The target is a TetR family transcriptional regulator from Bacillales.

Target sequence: MTTAGTKRGSILSGALALFAERGFDATTVPMIAASAGVGAGTIYRYFENKEVLGNSLFQEYVGIFTETLRDEFPFDETVRNQFHHIFQSMIRFTIKEVHALYFIKTHSSAHFLDDVSHKCFQDLLDILRTFFDSGKEKKEIKELPSSALIAIVYGAFLELQRLVQIGELQPETKLVEDVEESIWDAVRLHA

Starting binder sequence: SKLEKLLRELRRAIEEYEGDEDELEEIYREQRRRFFSAYSLESEDAWRRFKREFRRFVREKRRRQ

A model of the two together, with the target as the first chain:
């Protein structure tokens, strides 16, 4: 199903950059309306207030990332190939919307998140924990808490993505491949 | 089964839908969220079937309208 390009989706995409750049508290509905090229009244037709908009945005992008991870997941392949799928999912999601992973990470404990947003984030983490727990059971991944393994993978990815965004790294195919292997080496069980 | 329960809820939501594309997208997001709440990383078959049935239910509803 292709849902890109809906009016609601366009408003959320416009707000994403502002929340990522300025943070939730410093962003106002008039700023979002200006960024999206609509009147503030149009925003209020879809979202009762900024908190509802923020939760809808968070839930939307957590949902998209979760879907990206699940789509074509190689259940019957090696742990290394499953890791490749996860790494490529992060790349595909970031290419689709450059601010989305950063927004999710920086707002995952934000004061405005409602129970549904918290649940969506926990469901995303459960997918990642299931992968790491399975890899540990297969003696392919280090016996670290899955939260630490998640932090290693996604923390490294987000900072490397930032360096690409500011021009300090060029994401040539070889560099991207070597980075993936380096991050895999950081989490895999060494004999 | 929990997939059959999710699919019945999905069918009901689509059959009761009367709105535009924005409302259909919201139905998908809510039902997808329910699927992700019920299924961790367990089976591609369940997820593939959920997506296939969503498209089928939407297609069937549009034919009746």
């Amino acid at each position: 199903m292709t849902t890109a390009g809906t009016k609601r989706g366009s408003i959320l995409s416009g707000a994403l950059a502002l929340f990522a750049e300025r943070g939730f508290d410093a962003t106002t509905v008039p700023m979002i309306a200006a960024s999206a090229g609509v009147g503030a009244g149009t925003i209020y037709r879809y979202f009762e207030n900024k908190e509802v908009l923020g939760n809808s945005l968070f839930q939307e992008y957590v949902g998209i990332f979760t879907e990206t991870l699940r789509d074509e997941f190689p259940f019957d392949e090696t742990v290394r190939n499953q890791f490749h799928h996860i790494f490529q999912s992060m790349i595909r999601f970031t290419i689709k919307e450059v601010h989305a992973l950063y927004f999710i990470k920086t707002h995952s404990s934000a004061h405005f998140l409602d129970d549904v947003s918290h649940k969506c984030f926990q469901d995303l983490l459960d997918i990642l924990r299931t992968f790491f727990d399975s890899g540990k059971e297969k003696k392919e991944i280090k016996e670290l808490p899955s939260s630490a393994l998640i932090a290693i993978v996604y923390g490294a990815f987000l900072e490397l993505q930032r360096l690409v965004q500011i021009g300090e790294l060029q994401p040539e195919t070889k560099l991207v491949e070597d980075v993936e292997e380096s991050i895999w080496d950081a989490v895999r069980l060494h004999a | 089964s929990k997939l059959e329960k999710l699919l019945r809820e999905l069918r009901r939501a689509i059959e009761e839908y009367e709105g535009d594309e924005d409302e259909l997208e919201e139905i998908y997001r809510e039902q997808r969220r329910r699927f992700f709440s019920a299924y961790s990383l367990e089976s591609e078959d369940a997820w593939r079937r959920f997506k296939r049935e969503f498209r089928r239910f939407v297609r069937e509803k549009r034919r009746r309208q």

All structures and effects on binding described here are computed rather than measured, and they may be mistaken.

What does the binder mutant E25→A + Y28→K + L41→Y do to the starting design?

Result: It is predicted to be severely damaging, leaving no reliable binding pose. In the starting binder, E25 rests against target M1 and T3, Y28 touches M1 and hydrogen-bonds to E67, and L41 sits among target F73, F75, I127, T130 and F131. Tyrosine may be too bulky for that largely hydrophobic patch, but any of the substitutions could be responsible.

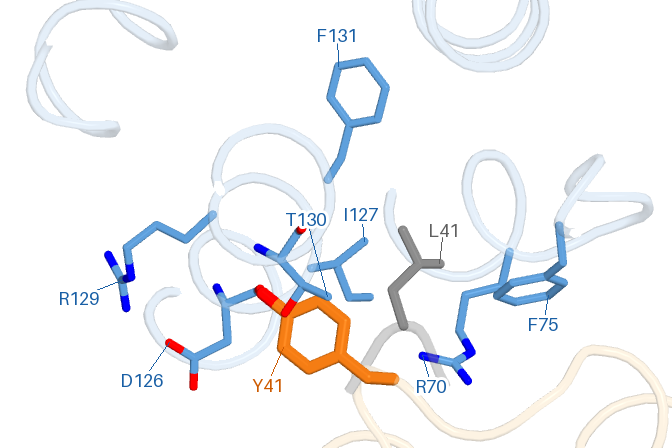
L41→Y laid onto the earlier pose near target F75, I127, T130 and F131, with the old side chain gray, the new one orange and target residues blue. Here and below, any dashes link polar atoms that lie close in one sampled model; some don't hold up in repeat predictions, and the text doesn't count them.

What about reversing a charge in the binder's second helix, with E26→R?

Result: The substitution is predicted to be tolerated, with essentially no change. Neither side chain makes a lasting contact with the target in this design, which may explain the indifference. The starting design is kept.

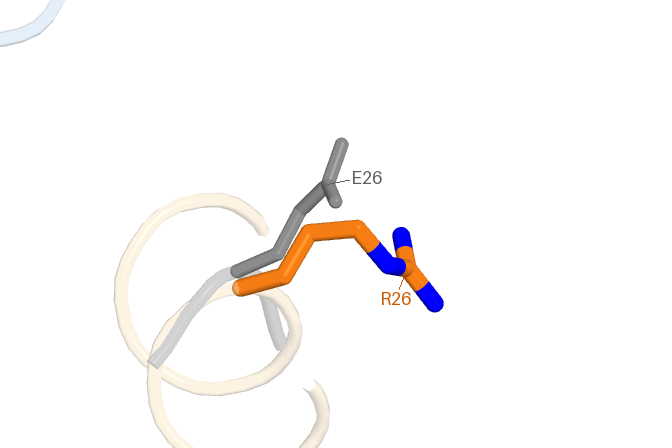
E26→R, with no target residue close enough to be drawn.

How does the binder respond to losing two hydroxyl groups, in Y28→F + S43→A?

Result: Affinity is expected to fall sharply, and the complex can no longer be modelled with confidence. Phenylalanine cannot make the hydrogen bond from binder Y28 to target E67, while the loop residue S43 only grazes target R70 and F75. The lost bond is a possible cause, though serine could also matter to the loop's shape.

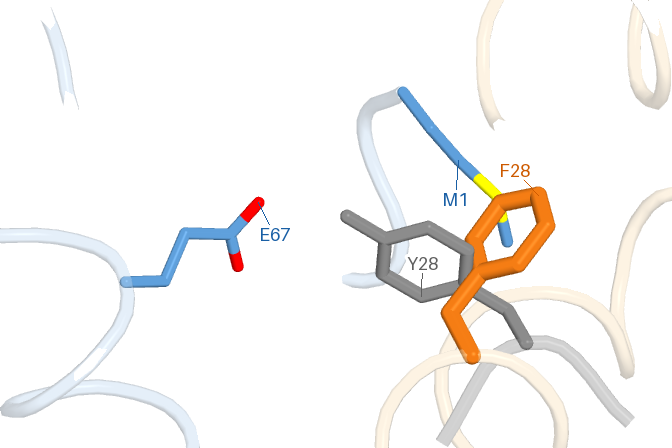
Y28→F laid onto the earlier pose beside target M1 and E67.

What follows from D22→P + L41→I + E44→R?

Result: This mutant is predicted to be highly damaging, with no dependable pose. Binder D22 hydrogen-bonds to target Y46; proline cannot do so and may disturb the second helix. Isoleucine branches closer to the backbone than L41 and might fit the hydrophobic patch differently. Arginine in place of E44 could complement the nearby target E72, but any benefit is hidden in the combination.

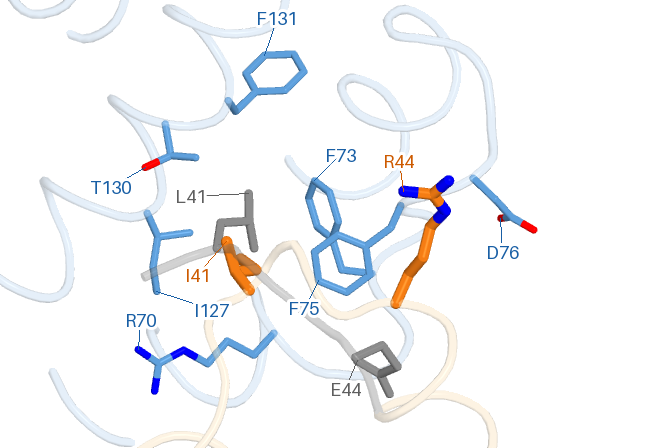
L41→I and E44→R with target R70, F73, F75, I127 and F131.

What happens when an aromatic ring gives way to an acid, in F36→E?

Result: A large loss of affinity is predicted, and the binder's placement becomes uncertain. Binder F36, in the second helix, lies against target T66, E67 and R70. Glutamate could in principle pair with R70, but it probably brings an unwelcome charge close to E67 while giving up the ring's contact surface.

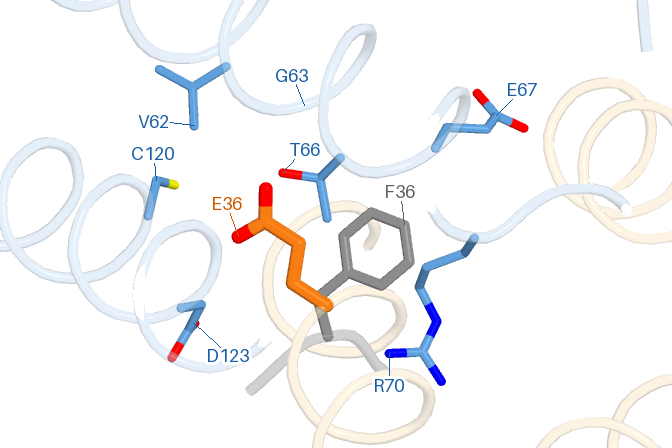
F36→E laid onto the earlier pose near target T66, E67, R70 and D123.

How does F35→L + E44→Y fare?

Result: The pair is expected to reduce affinity greatly, and no convincing pose emerges. Binder F35 only brushes target R70. E44, in the third helix, hydrogen-bonds to the backbone of target E72 and touches F75. Tyrosine might crowd that loop, or leucine might support the binder's own fold less well; the contacts do not settle it.

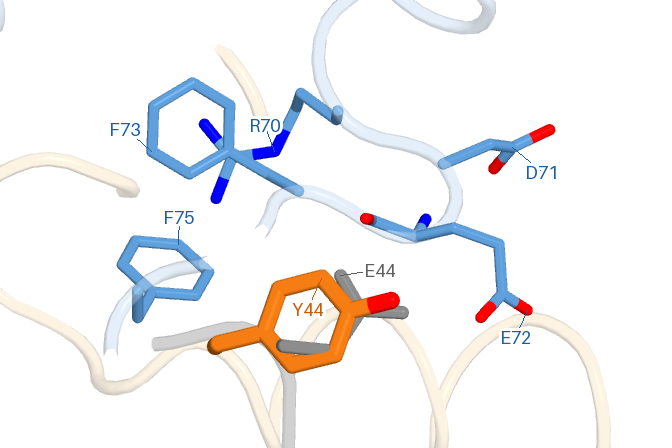
E44→Y laid onto the earlier pose beside target R70, E72 and F75.

What is the effect of removing two charges, with R29→F + E44→Q?

Result: This mutant is predicted to be advantageous. Binder R29 forms a salt bridge with target E60 but also lies near the positive R8; F29 simply rests against E60. Q44 keeps the contact with target F75, drops the negative charge near E72, and shifts its hydrogen bond from the backbone of E72 to that of R70. Relief of repulsion at either site may explain the gain.

Elsewhere, binder D22 gains a hydrogen bond to target T6, L41 reaches R70 and E42 reaches F75, while binder S40 loses its bonds to target D126 and T130, and L41 leaves T130. Both substitutions are carried forward in the best design so far.

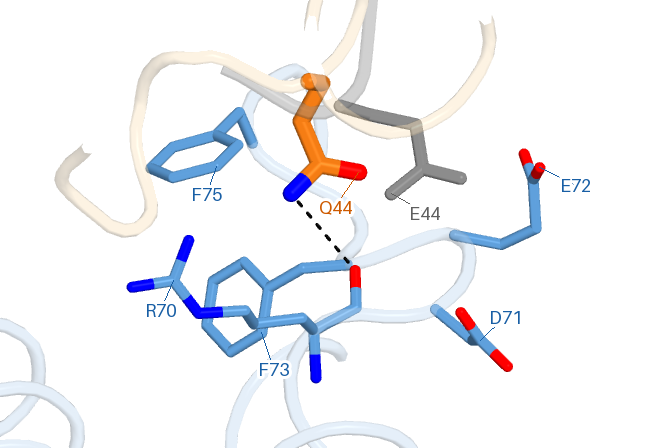
E44→Q with target R70, D71, E72, F73 and F75.

On this new background, what does E25→Q + Y39→Q + L41→I do?

Result: It is predicted to be very damaging, with no trustworthy pose. Binder E25 now hydrogen-bonds to both the side chain and backbone of target T3, though it lies near the acidic E60. Y39 binds target R70 through its backbone, which glutamine could also do, and L41 contacts target R70, F73, F75 and I127. L41→I has appeared in a poor mutant before, but again it is not tested alone.

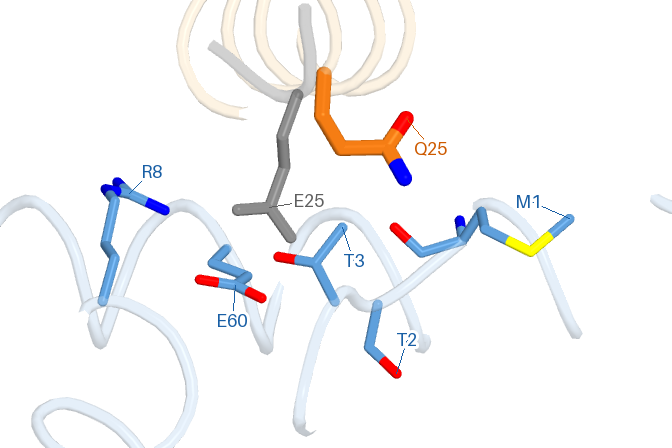
E25→Q laid onto the earlier pose near target M1, T3, R8 and E60.

And if the combination is E25→Q + S40→Y?

Result: Again, affinity is expected to drop steeply, and the pose is unresolved. Binder S40 hydrogen-bonds to target R70 through its backbone, and a large ring might prevent the loop from approaching so closely. Glutamine at 25 would remove a repulsion with target E60, but might also weaken the bonds to T3.

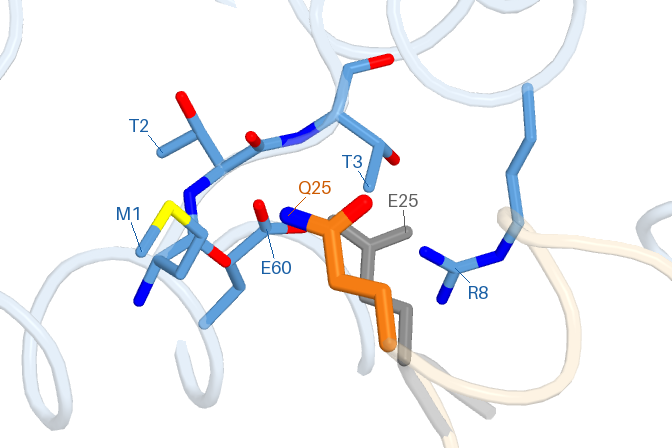
E25→Q overlaid on the earlier pose, with target T2, T3, R8 and E60.

What comes of F36→L + S40→P?

Result: Severe damage to binding is predicted, with no well-defined complex. Leucine offers target T66, E67 and R70 a smaller surface than binder F36 does. Proline restricts the backbone and could distort the loop where binder Y39 and S40 hold target R70. Their effects cannot be separated.

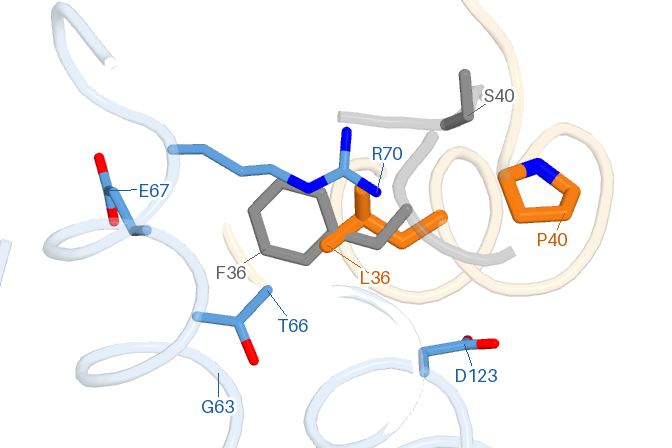
F36→L and S40→P laid onto the earlier pose near target T66, E67 and R70.

How does a small, neutral, polar side chain do here, in F36→N?

Result: It is expected to reduce affinity drastically, leaving the binding mode in doubt. With its present neighbors, the binder seems to rely on the contact of F36 with target T66, E67 and R70, and asparagine apparently does not make up for it in this setting.

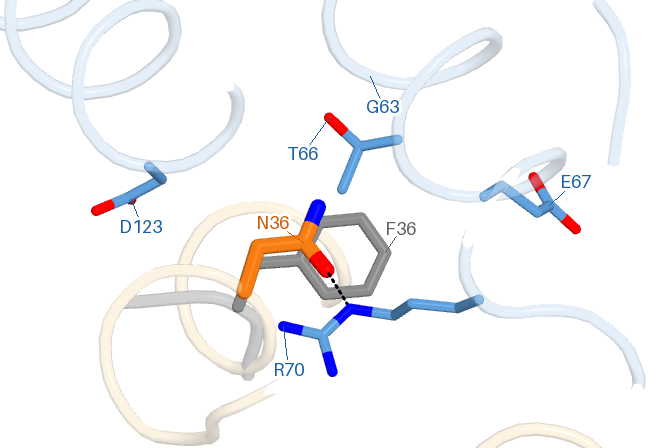
F36→N with target G63, T66, E67, R70 and D123.

What does E25→D + Y28→W + S40→D bring?

Result: The mutant is predicted to be damaging, though less so than the last. The shorter D25 loses the hydrogen bonds to target T3 and only skims the target's N-terminus. W28 contacts target M1 but gives up the bond to E67. D40 preserves the backbone bond to target R70, and binder F36 adds another. The lost hydrogen bonds may account for the decline, and the best design so far stays.

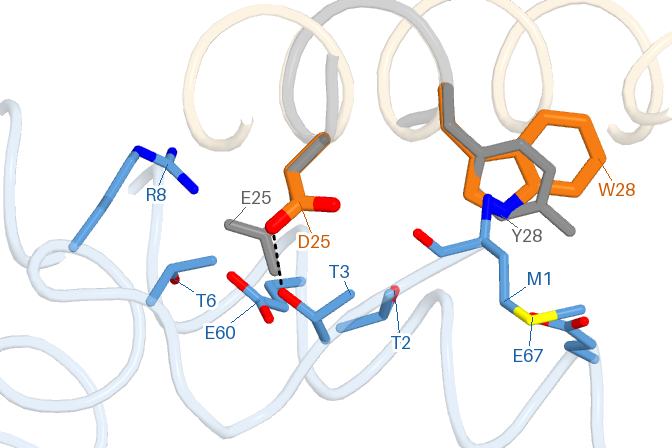
E25→D and Y28→W near target M1, T3, R8, E60 and E67.

What does E26→R do when made in the best design so far?

Result: This time a large fall in affinity is predicted, and no reliable pose remains. Binder E26 now lies against target R8 and forms a salt bridge with it, so arginine would turn attraction into repulsion. That likely explains the contrast with the starting design, where position 26 has no lasting partner.

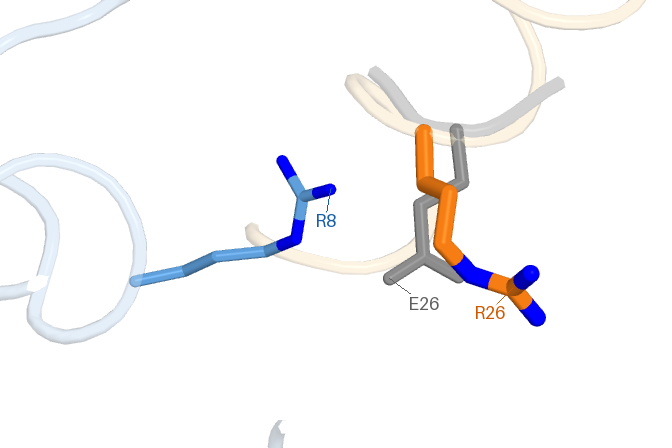
E26→R beside target R8.

What about E18→G, in the loop before the binder's second helix?

Result: It is expected to enhance affinity. Neither residue makes a lasting contact with the target, so the contacts do not explain the gain; glycine may simply suit the turn between the helices. G18 joins F29 and Q44 in the best design so far.

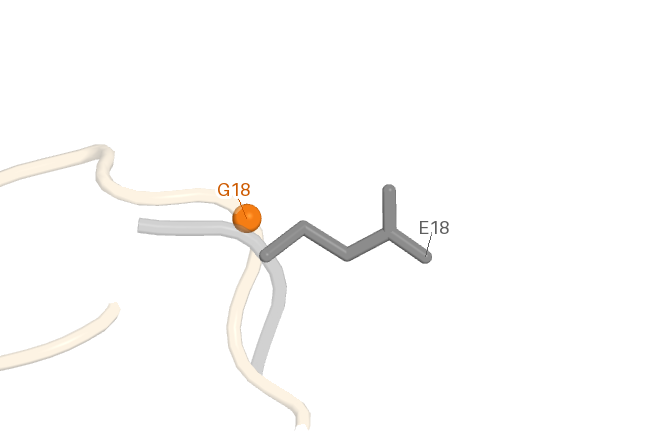
E18→G, with no target residue near enough to be shown.

How does the binder take E25→D + F35→K + S37→A?

Result: The combination is predicted to be strongly damaging, with no credible pose. Binder E25 here bonds to target T3 and forms a salt bridge with R8, partners that aspartate may be too short to reach. Lysine at 35 could put a positive charge near target R70. Binder S37 has only glancing contact with target K119 and D123, though its replacement cannot be ruled out as a cause.

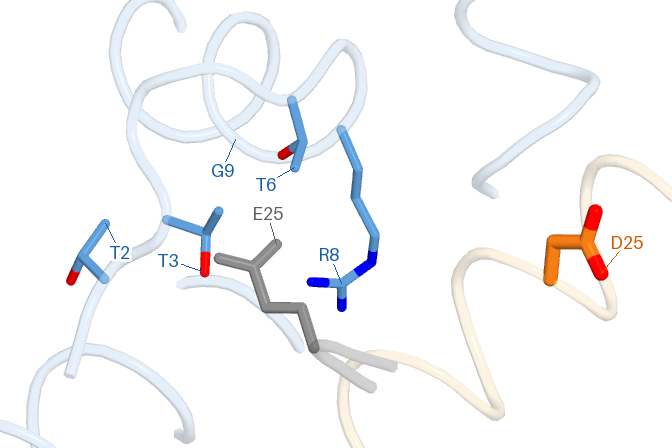
E25→D laid onto the earlier pose near target T3, T6 and R8.

What is the outcome of F36→V + Y39→F?

Result: These substitutions are predicted to be tolerated, leaving affinity about the same. V36 still meets target T66 and R70 and exchanges E67 for D123, so a ring is not essential here. F39 retains the backbone bond to target R70. Binder K51 gains a salt bridge with target E67, while binder R48 loses one with E72 and E25 loses its snug contact with T3. Neither substitution is kept.

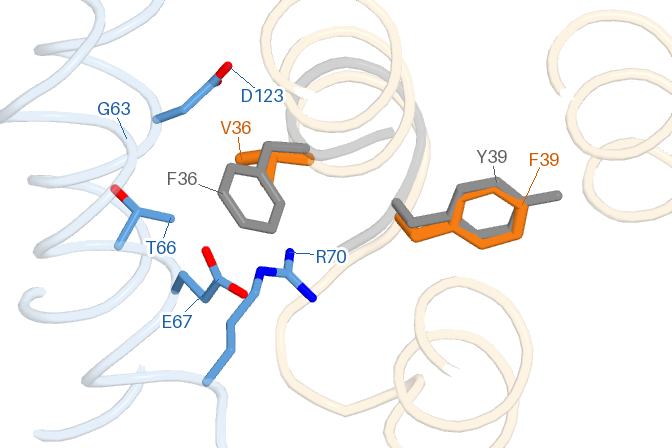
F36→V and Y39→F with target T66, E67, R70 and D123.

What happens with Y28→W + R32→Q + F36→N?

Result: Together they are predicted to be advantageous, and all are carried forward. W28 only grazes target M1 and E67, losing the tyrosine's hydrogen bond. Q32 stays against target G63 but gives up the salt bridge to E67, and N36 hydrogen-bonds to target R70. Binder F29 gains contact with target I64, F35 settles against R70, and S37 bonds to K119, while binder D22 leaves target Y46 and L41 leaves R70.

F36→N alone is predicted to be severely damaging on an earlier background, so its effect evidently depends on context. Removing the positive R32 might help asparagine engage target R70, but G18 and W28 also differ, and no single substitution can take the credit.

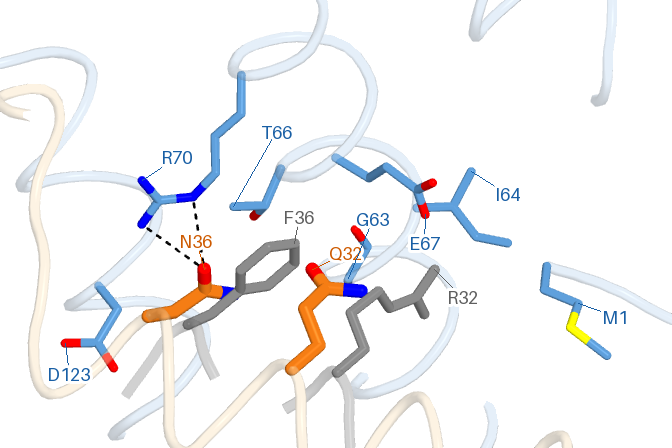
F36→N and R32→Q with target G63, T66, E67 and R70.

The best design overall carries E18→G + Y28→W + R29→F + R32→Q + F36→N + E44→Q. It has a confidently modelled interface and is predicted to bind far better than the starting design.

Final binder sequence: SKLEKLLRELRRAIEEYGGDEDELEEIWFEQQRRFNSAYSLESQDAWRRFKREFRRFVREKRRRQ

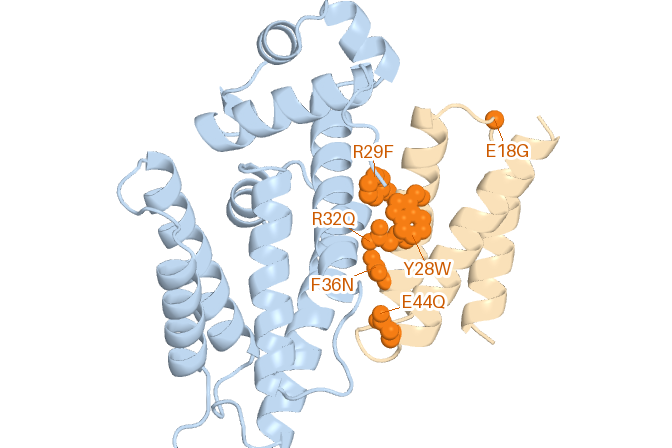
The whole final complex, with the target pale blue, the binder pale orange and side chains that differ from the start as orange spheres.

For this target, the predictions favor a binder that surrounds target R70, with backbone hydrogen bonds from binder positions 39 and 40 and support from F35 and W47. Position 36 can be aromatic, valine or asparagine, depending on the rest of the design. Next to this center, binder L41 fills the patch of target F73, F75, I127 and T130, while binder R48 and K51 pair with the acidic E72, E67 and D71. Binder R33 and S37, never changed alone, reach target Q59 and K119.

The favored designs also have neutral side chains at binder positions 29 and 44, phenylalanine by target E60 and I64 and glutamine by F75, along with glutamate at 26 facing target R8 and glycine in the loop at 18. The clearest things to avoid are a positive charge opposite target R8 and glutamate at binder position 36. Replacing binder E25 or L41, or putting tyrosine, proline or aspartate at 40, also goes with weaker predicted binding, although those substitutions are tested only in combinations.